A tryptophan on a loop of the target, a nitroreductase from the Terrabacteria group, offers a binder two kinds of contact: an indole ring to pack against and a backbone available for hydrogen bonding. Around it lie further aromatic side chains, several acidic ones and glycine-rich loops. The binder examined here is a helical minibinder of 74 residues.

Target sequence: MKPQHADADFGYLTTTGRRSGKPHTVEIWFAVGGDAIYLLSGGGGASDWCRNLEADPVATFRIARTDYPVTGRRITARKEQALARRLVFDKYDPGYGGDLTEWRDTSAPYALDVTL

Starting binder sequence: NNNSPPERARQVFEQAKEDAAKGGFYETLKAAVETLGEIAKEASPEDRKEVLTYLKIFGANAGIDLSEILEELQ

Co-folded model of the target and the binder:
């Protein structure tokens, strides 16, 4: 994974639609931690991209012009949840101009494990 | 001026950030994205660039699929 991609403002997550079977892409905030890409879902597990990942965890995450093959999962380990919340919050809080604390603390953390 | 699409979008954006911090974060941002999308439709192509900036920040924060809104702007 290219190091400079960690600083990109947005990534593009493409999941398989659980009802349609068609690709669905969302522009989304993300942070990189080691070999994983971390996301926070403000809708908990109810967002479409979360439900799509639960049905089919194979996805693509695009940063700039590079497509990364990923496998998505909801984070259950407490240390990894804390890392995901911290990395995403620290990346976006300085530029947001509002208070992201509730979002950080109540959102559902997900990981995208980069494959290959 | 204060009634221009970019200024209206900025006001919606700032108010939604303030409201979301009090609770109901996802639903507040989802409603704001819908309002910003309507403002973007009214805007000239030049003014639309700034409105889209606000819309994309909330869309990306809330993980909302913006494809229908963006297609309507073409």
């Amino acid at each position: 994974m290219k190091p400079q991609h960690a600083d990109a403002d947005f990534g593009y997550l493409t999941t398989t639609g659980r009802r349609s079977g068609k690709p669905h892409t969302v522009e989304i905030w993300f942070a990189v931690g080691g070999d994983a890409i971390y996301l926070l879902s403000g809708g908990g597990g109810a967002s479409d991209w979360c439900r799509n990942l639960e049905a089919d965890p194979v996805a693509t995450f695009r940063i700039a012009r590079t497509d990364y093959p990923v496998t998505g999962r909801r984070i259950t380990a407490r240390k990894e949840q804390a890392l995901a919340r911290r990395l995403v919050f620290d990346k976006y809080d300085p530029g947001y101009g509002g208070d992201l604390t509730e979002w950080r603390d109540t959102s559902a953390p997900y990981a995208l494990d980069v494959t290959l | 001026n204060n009634n221009s699409p970019p200024e209206r979008a900025r006001q919606v954006f700032e108010q939604a950030k303030e409201d979301a911090a009090k609770g109901g974060f996802y639903e507040t941002l989802k409603a704001a994205v819908e309002t910003l999308g309507e403002i973007a439709k009214e805007a000239s192509p030049e003014d639309r660039k700034e409105v889209l900036t606000y819309l994309k920040i909330f869309g990306a924060n809330a993980g909302i699929d913006l494809s229908e809104i963006l297609e309507e702007l073409q």

Every complex described is a computed model, and every binding outcome is a prediction drawn from such models, not a measurement.

At the start, Ala60 and Asn61 in the binder's third helix meet that tryptophan, Trp29. The second helix lies against the target's Gly42, Gly43, Leu100 and Trp103, and the first reaches its Tyr96 and Gly97. Each design is made from, and compared with, the best one so far, called the incumbent.

## Design 1: Y26Q

Tyr26, in the binder's second helix, rests on the target's Gly42 and Gly43. Once Y26Q is made, the predicted interaction with the target is undermined. The variant has no reliable modelled position, so its contacts are unknown. Glycines leave their backbone exposed, and a flat ring probably covers such a surface better than a flexible amide does.

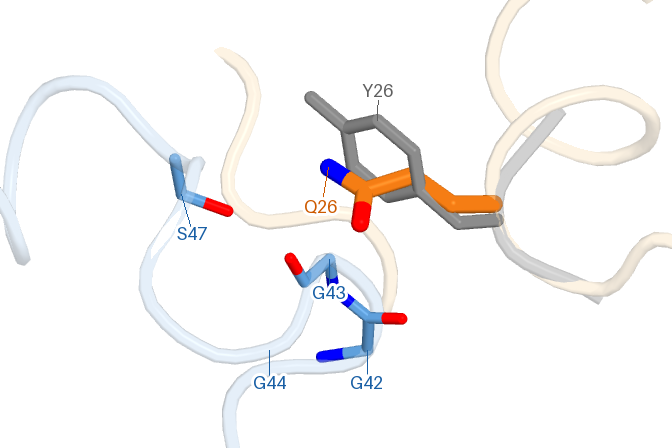
Y26Q near target Gly42, Gly43, Gly44 and Ser47, with the variant laid onto the earlier pose, the old side chain gray, the new one orange and target residues blue. Throughout, dashed lines are the polar contacts of just the one model drawn; a bond that most other predictions lack is treated as absent in the text.

## Design 2: I57R

Ile57, in the binder's third helix, only grazes the target's Phe10 and Trp29. Given I57R, the variant is expected to fall short of the incumbent in binding the target. No dependable arrangement emerges, perhaps because a long, charged side chain is hard to accommodate beside these aromatic rings.

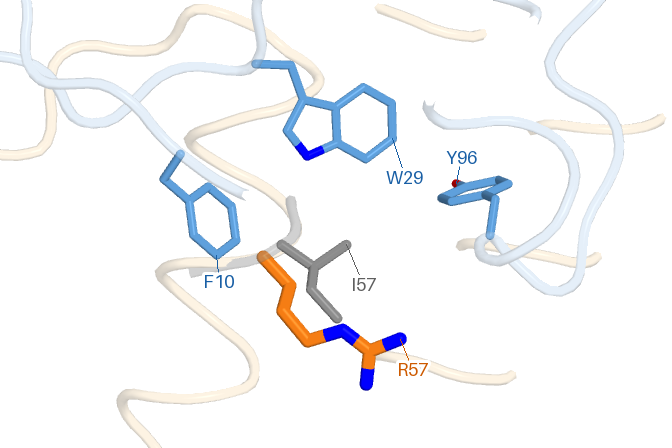
I57R beside target Phe10, Trp29 and Tyr96.

## Design 3: K17N

Lys17, in the binder's first helix, lies along the target's Tyr96 and Gly97 and hydrogen bonds to the Tyr96 backbone. Should K17N be adopted, the target is predicted to be held more weakly. The binder's placement becomes uncertain. Asparagine can also donate a hydrogen bond, but it is probably too short to span this gap.

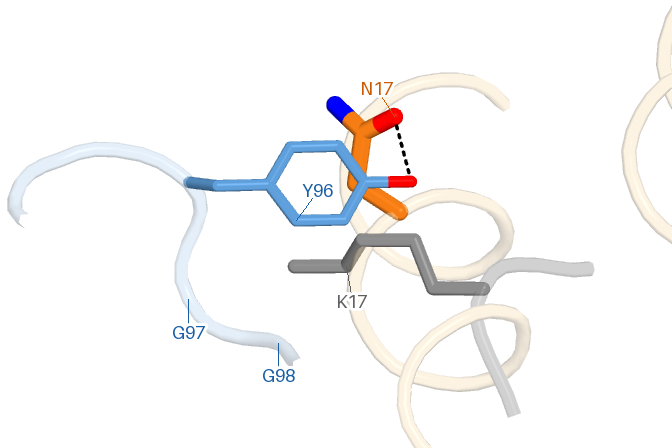
K17N with target Tyr96, Gly97 and Gly98.

## Design 4: F25H

Phe25, in the binder's second helix, sits against the target's Leu100 and Trp103. The computed outcome of F25H is a more stable complex, and the change is carried forward. Histidine keeps the contact with Trp103 and gives up Leu100, so the contacts alone do not explain the gain. A smaller, polar ring may be better suited to the neighborhood of the target's Glu102.

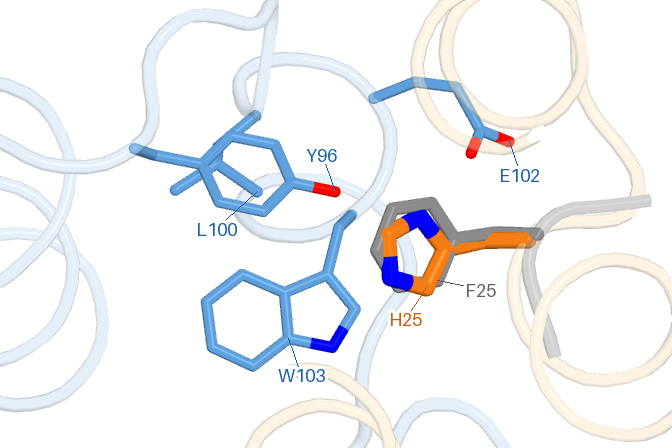
F25H among target Tyr96, Leu100, Glu102 and Trp103.

## Design 5: H25M/Y26R/A62Y

The binder's His25 touches target Trp103 and its Tyr26 covers the target's glycine pair, while Ala62 in its third helix makes no lasting contact. Within the binder, H25M/Y26R/A62Y greatly decreases predicted affinity for the target. The model settles on no trustworthy complex. Removing both neighboring rings from the second helix is a plausible cause, although the added bulk at position 62 could contribute.

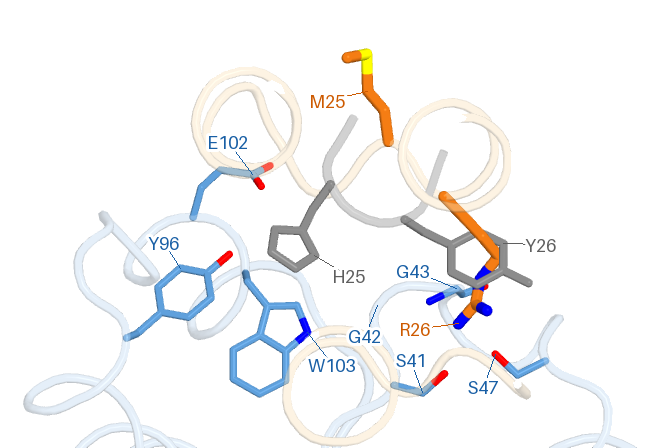
Y26R and H25M, with the variant laid onto the earlier pose, near target Gly42, Gly43, Glu102 and Trp103.

## Design 6: N61W

The binder's Asn61 lies against the target's Trp29 and Trp103. Once N61W is made, the modelled interaction is severely undermined. The variant cannot be placed with confidence. Although the surroundings are aromatic, there is probably too little room for another indole.

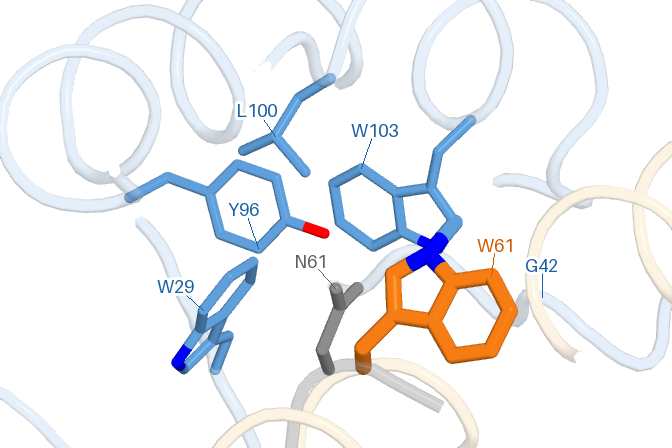
N61W among target Trp29, Tyr96, Leu100 and Trp103.

## Design 7: K56R/I57T/N61I

In the binder's third helix, Lys56 brushes target Phe10 and Glu27, Ile57 brushes target Trp29 and Tyr96, and Asn61 contacts target Trp29 and Trp103. Given K56R/I57T/N61I, the variant is expected to surpass the incumbent in binding, and all three changes are kept.

Arg56 now lies against the target's Phe10, hydrogen bonds to its Tyr12 and forms a salt bridge with its Glu27, a combination that suits a flat, charged guanidinium group. Thr57 and Ile61 both contact target Tyr96, and Ile61 retains the two tryptophans. Elsewhere, binder His25 gains a hydrogen bond to target Glu102, while binder Lys17 loses one to the backbone of target Gly97. No single change can be credited.

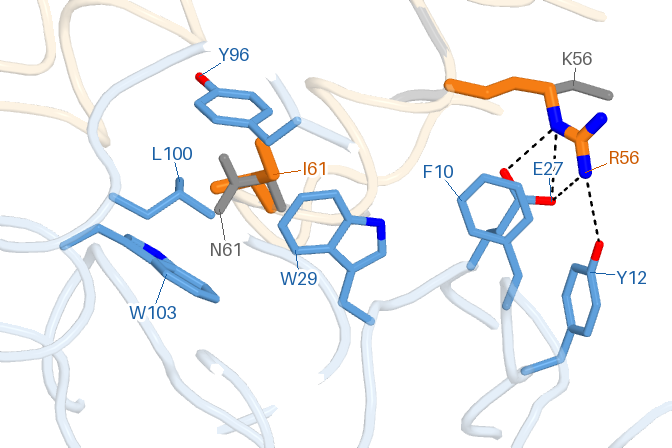
N61I and K56R with target Phe10, Tyr12, Glu27, Trp29, Tyr96 and Trp103.

## Design 8: H25W/T57R/G59A

Binder His25 engages target Glu102 and Trp103, while in the third helix Thr57 meets target Tyr96 and Gly59 skims target Glu27. Should H25W/T57R/G59A be adopted, the target is expected to be held far more weakly.

The new Trp25 keeps the histidine's partners and adds target Tyr96 and Leu100, but Arg57 and Ala59 make only glancing contact. Despite new hydrogen bonds elsewhere, the binder's Ala21, Tyr26 and Arg56 lose their packing against target Asp99, Gly42 and Phe10, respectively. The larger side chains may together shift the binder out of its close fit.

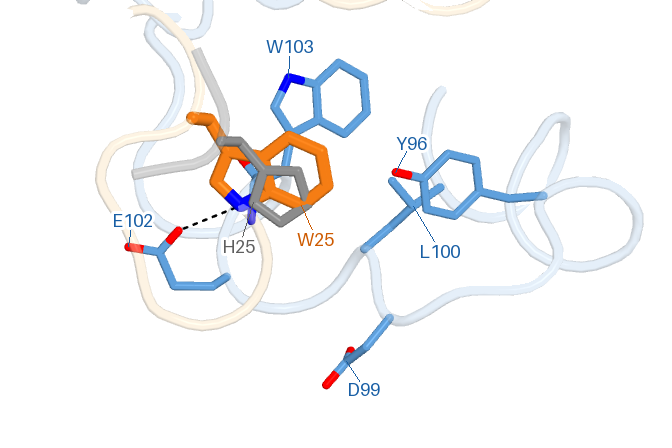
H25W beside target Tyr96, Asp99, Leu100, Glu102 and Trp103.

## Design 9: G23H/R56I/I61Y

Gly23, in a binder loop, just reaches target Glu102. Binder Arg56 engages target Phe10, Tyr12 and Glu27, and binder Ile61 sits among target Trp29, Tyr96 and Trp103. The predicted outcome of G23H/R56I/I61Y is a strongly destabilized complex. Its geometry is unresolved, but isoleucine cannot form the salt bridge, and tyrosine may crowd position 61 as tryptophan seems to.

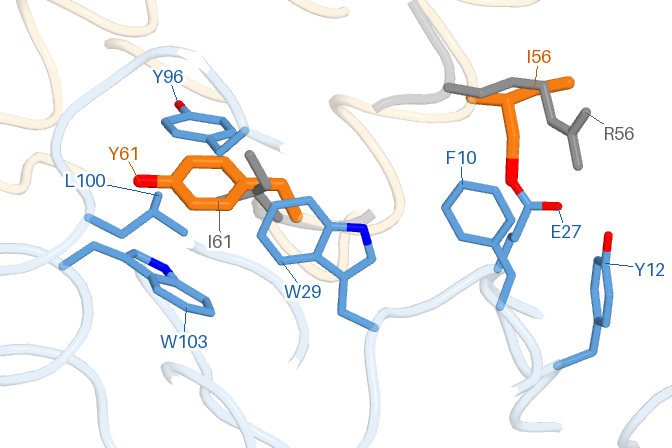
I61Y and R56I with target Phe10, Tyr12, Glu27, Trp29, Tyr96 and Trp103.

## Design 10: D65M

Asp65, in the loop after the binder's third helix, has only faint contact with the target's Thr25 and Val26. Within the binder, the D65M change sharply decreases computed affinity. No credible bound arrangement is found, and the slight original contacts do not account for so large a loss. The aspartate may instead support the binder's own local structure.

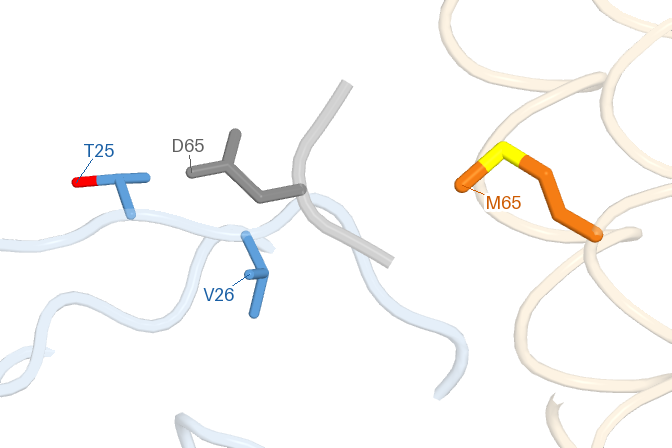
D65M, with the variant laid onto the earlier pose, near target Thr25 and Val26.

## Design 11: Y26I/A60V/D65L

Binder Ala60 nestles against target Phe10, Ile28 and Trp29, sharing a backbone-to-backbone hydrogen bond with Trp29. The binder's Tyr26 covers the glycine pair, and its Asp65 grazes target Thr25 and Val26. Once Y26I/A60V/D65L is made, the predicted interaction is greatly weakened. The binder has no well-defined placement. Branching at position 60 could push the backbones apart, but the other two positions are each sensitive to substitution on their own.

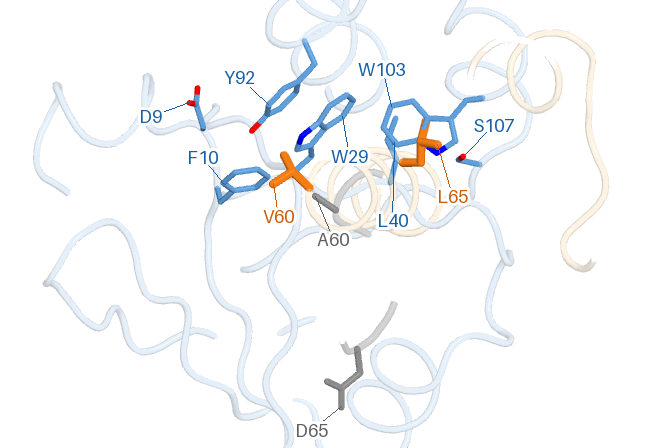
A60V and D65L, with the variant laid onto the earlier pose, shown with target Phe10, Trp29, Leu40 and Trp103.

## Design 12: A60M

Here binder Ala60 changes alone, at its seat against target Phe10, Ile28 and Trp29. Given A60M, the variant is expected to fall far short of the incumbent in binding. The model gives no firm picture of the complex. Where two backbones approach closely enough to hydrogen bond, there is probably space for a methyl group and little more.

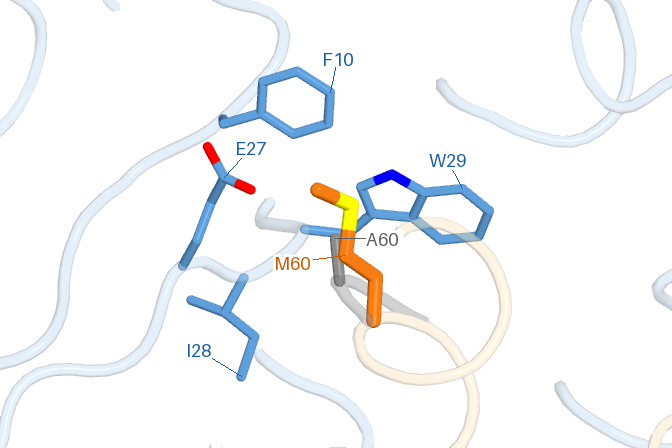
A60M beside target Phe10, Glu27, Ile28 and Trp29.

## Design 13: K17F/G23R/A60L

Binder Lys17 lies on target Tyr96 and bonds to its backbone, binder Gly23 skims target Glu102, and binder Ala60 pairs with target Trp29. Should K17F/G23R/A60L be adopted, the target is predicted to be held much more weakly. The new contacts cannot be read reliably. Phenylalanine lacks the lysine's side-chain donor and leucine may overfill position 60, though the effects cannot be separated.

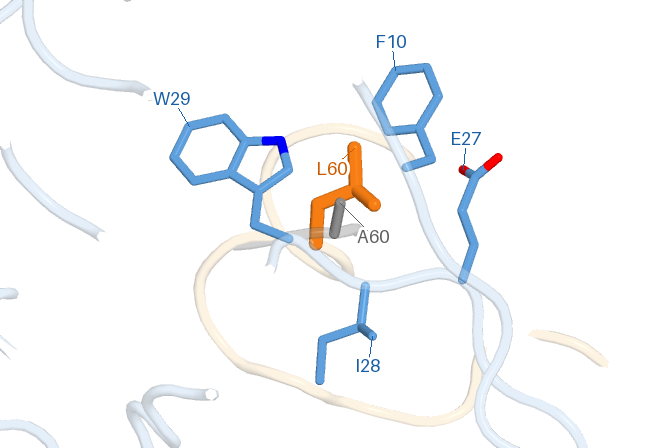
A60L beside target Phe10, Glu27, Ile28 and Trp29.

## Design 14: I61Q

Binder Ile61 makes nonpolar contact with the target's Trp29, Tyr96 and Trp103. The computed outcome of I61Q is a far more stable complex, and this variant becomes the incumbent.

Glutamine keeps all three aromatic partners and adds a hydrogen bond to Tyr96. Its unbranched chain apparently fits among the rings while bringing an amide within reach of a polar partner. Binder Lys17 also regains its bond to the target's Gly97 backbone, and binder His25 trades its hydrogen bond to target Glu102 for packing against that residue and Gly42.

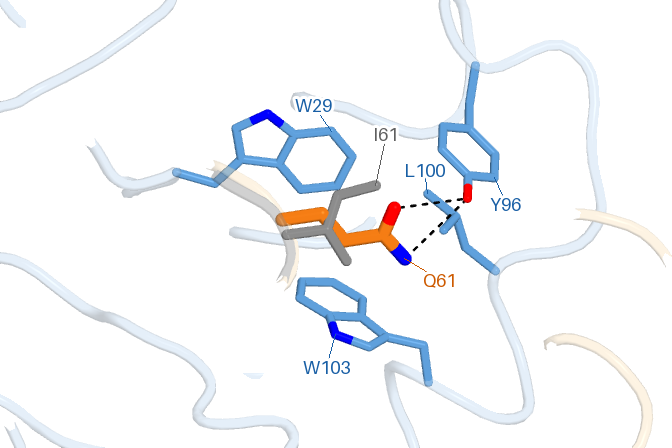
I61Q among target Trp29, Tyr96, Leu100 and Trp103.

## Design 15: H25S

Binder His25 now rests against target Gly42, Glu102 and Trp103 and hydrogen bonds to target Thr106. Within the binder, the H25S change greatly decreases predicted affinity. Serine makes no persistent contact, presumably for lack of reach. Binder Tyr26 picks up target Ser47 and Asp48, but in the first helix Lys17 loses its backbone hydrogen bonds and Ala21 leaves target Asp99, which suggests that the whole binder shifts.

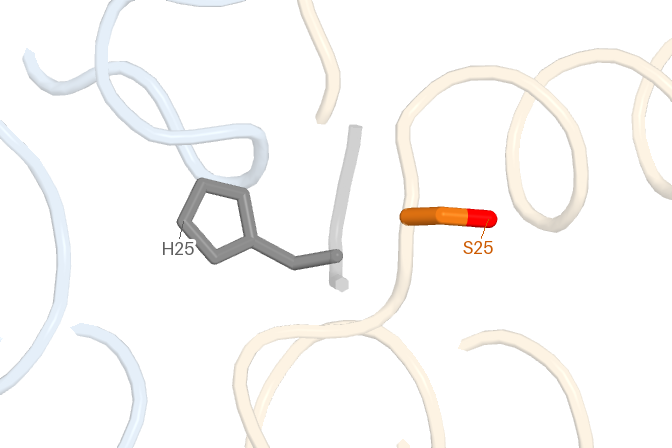
H25S, with the old binder laid onto the new pose.

## Design 16: H25N

The same binder histidine, with its contacts to target Gly42, Glu102, Trp103 and Thr106, is replaced by asparagine. Once H25N is made, the modelled interaction is heavily undermined. Asparagine finds no steady partner, binder Lys17 loses its bond to target Tyr96, and binder Ala21 again leaves target Asp99. Polarity alone seems insufficient without the ring's reach and flat face.

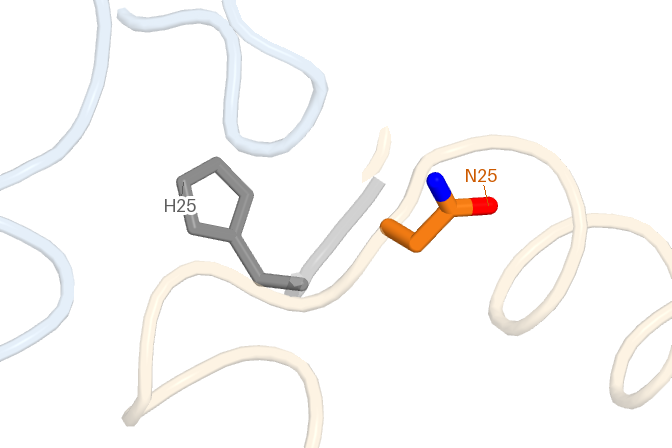
H25N, with the old binder superimposed on the new pose.

## Design 17: Y26S

Binder Tyr26 still covers the target's Gly42 and Gly43. Given Y26S, the variant is expected to bind far less well than the incumbent. Serine does not stay in touch with the target, and the neighboring His25 loses its packing against target Gly42, Glu102 and Trp103. The tyrosine therefore appears to help seat the histidine as well as making contacts of its own.

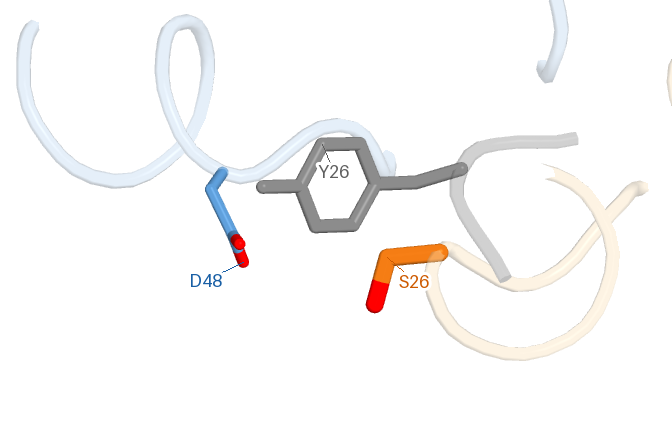
Y26S near target Asp48, with the old binder laid onto the new pose.

## Design 18: K17R/A21K/Q61M

In the binder's first helix, Lys17 bonds to the backbone of target Tyr96 and Gly97, and Ala21 rests on target Asp99. Binder Gln61 occupies the aromatic cluster and bonds to Tyr96. Should K17R/A21K/Q61M be adopted, the predicted hold on the target will be far weaker.

Arg17 reproduces the lysine's contacts, whereas Lys21 only brushes target Asp99 and Glu102 despite its complementary charge. Met61 keeps the aromatic packing and adds target Leu100, but lacks the hydrogen bond, and binder His25 loses its bond to target Thr106. The lost polar contacts and the looser fit at position 21 may both contribute.

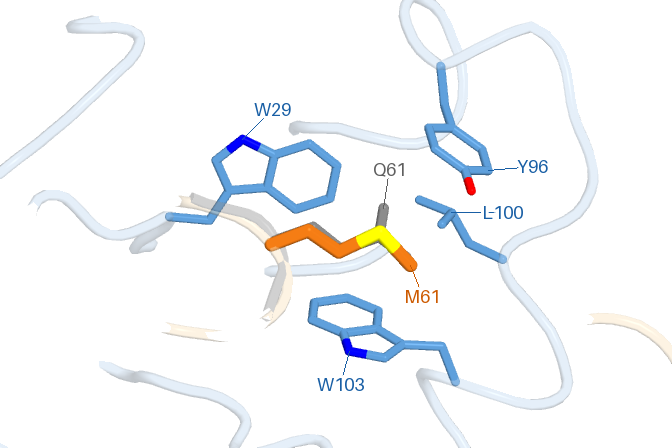
Q61M among target Trp29, Tyr96, Leu100 and Trp103.

## What the target asks of a binder

The best overall is design 14, which carries F25H/K56R/I57T/N61Q relative to the start and is predicted to bind far better, with a confidently modelled interface.

Final binder sequence: NNNSPPERARQVFEQAKEDAAKGGHYETLKAAVETLGEIAKEASPEDRKEVLTYLRTFGAQAGIDLSEILEELQ

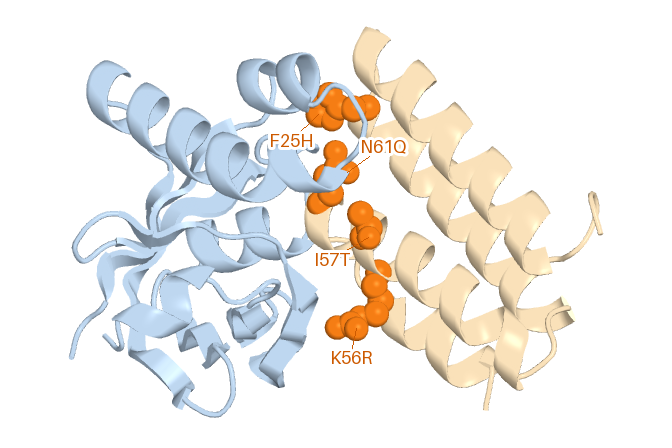
The whole final complex, with the target pale blue, the binder pale orange and the side chains that differ from the start as orange spheres.

On the binder's third helix, the predictions favor alanine at position 60, small enough to let the backbone pair with target Trp29, and glutamine at 61, which packs among target Trp29, Tyr96 and Trp103 while hydrogen bonding to the tyrosine. Arginine at 56 supplies a salt bridge to target Glu27, although its benefit, like that of threonine at 57, is seen only in combination.

On the second helix they favor two adjacent rings: histidine at 25, facing target Trp103 and Thr106, and tyrosine at 26, over target Gly42 and Gly43. On the first they favor a long hydrogen-bond donor such as lysine at 17, reaching the backbone of target Tyr96 and Gly97, while alanine at 21 sits against target Asp99. Aspartate at binder position 65 is worth retaining despite its slight contact.

The predictions argue against larger side chains at binder position 60, large aromatics at 61, arginine at 57, a shortened side chain at 17 and the loss of either ring at 25 and 26. Aromatic as this site is, the models favor closely fitting side chains with well-placed polar groups over added hydrophobic bulk.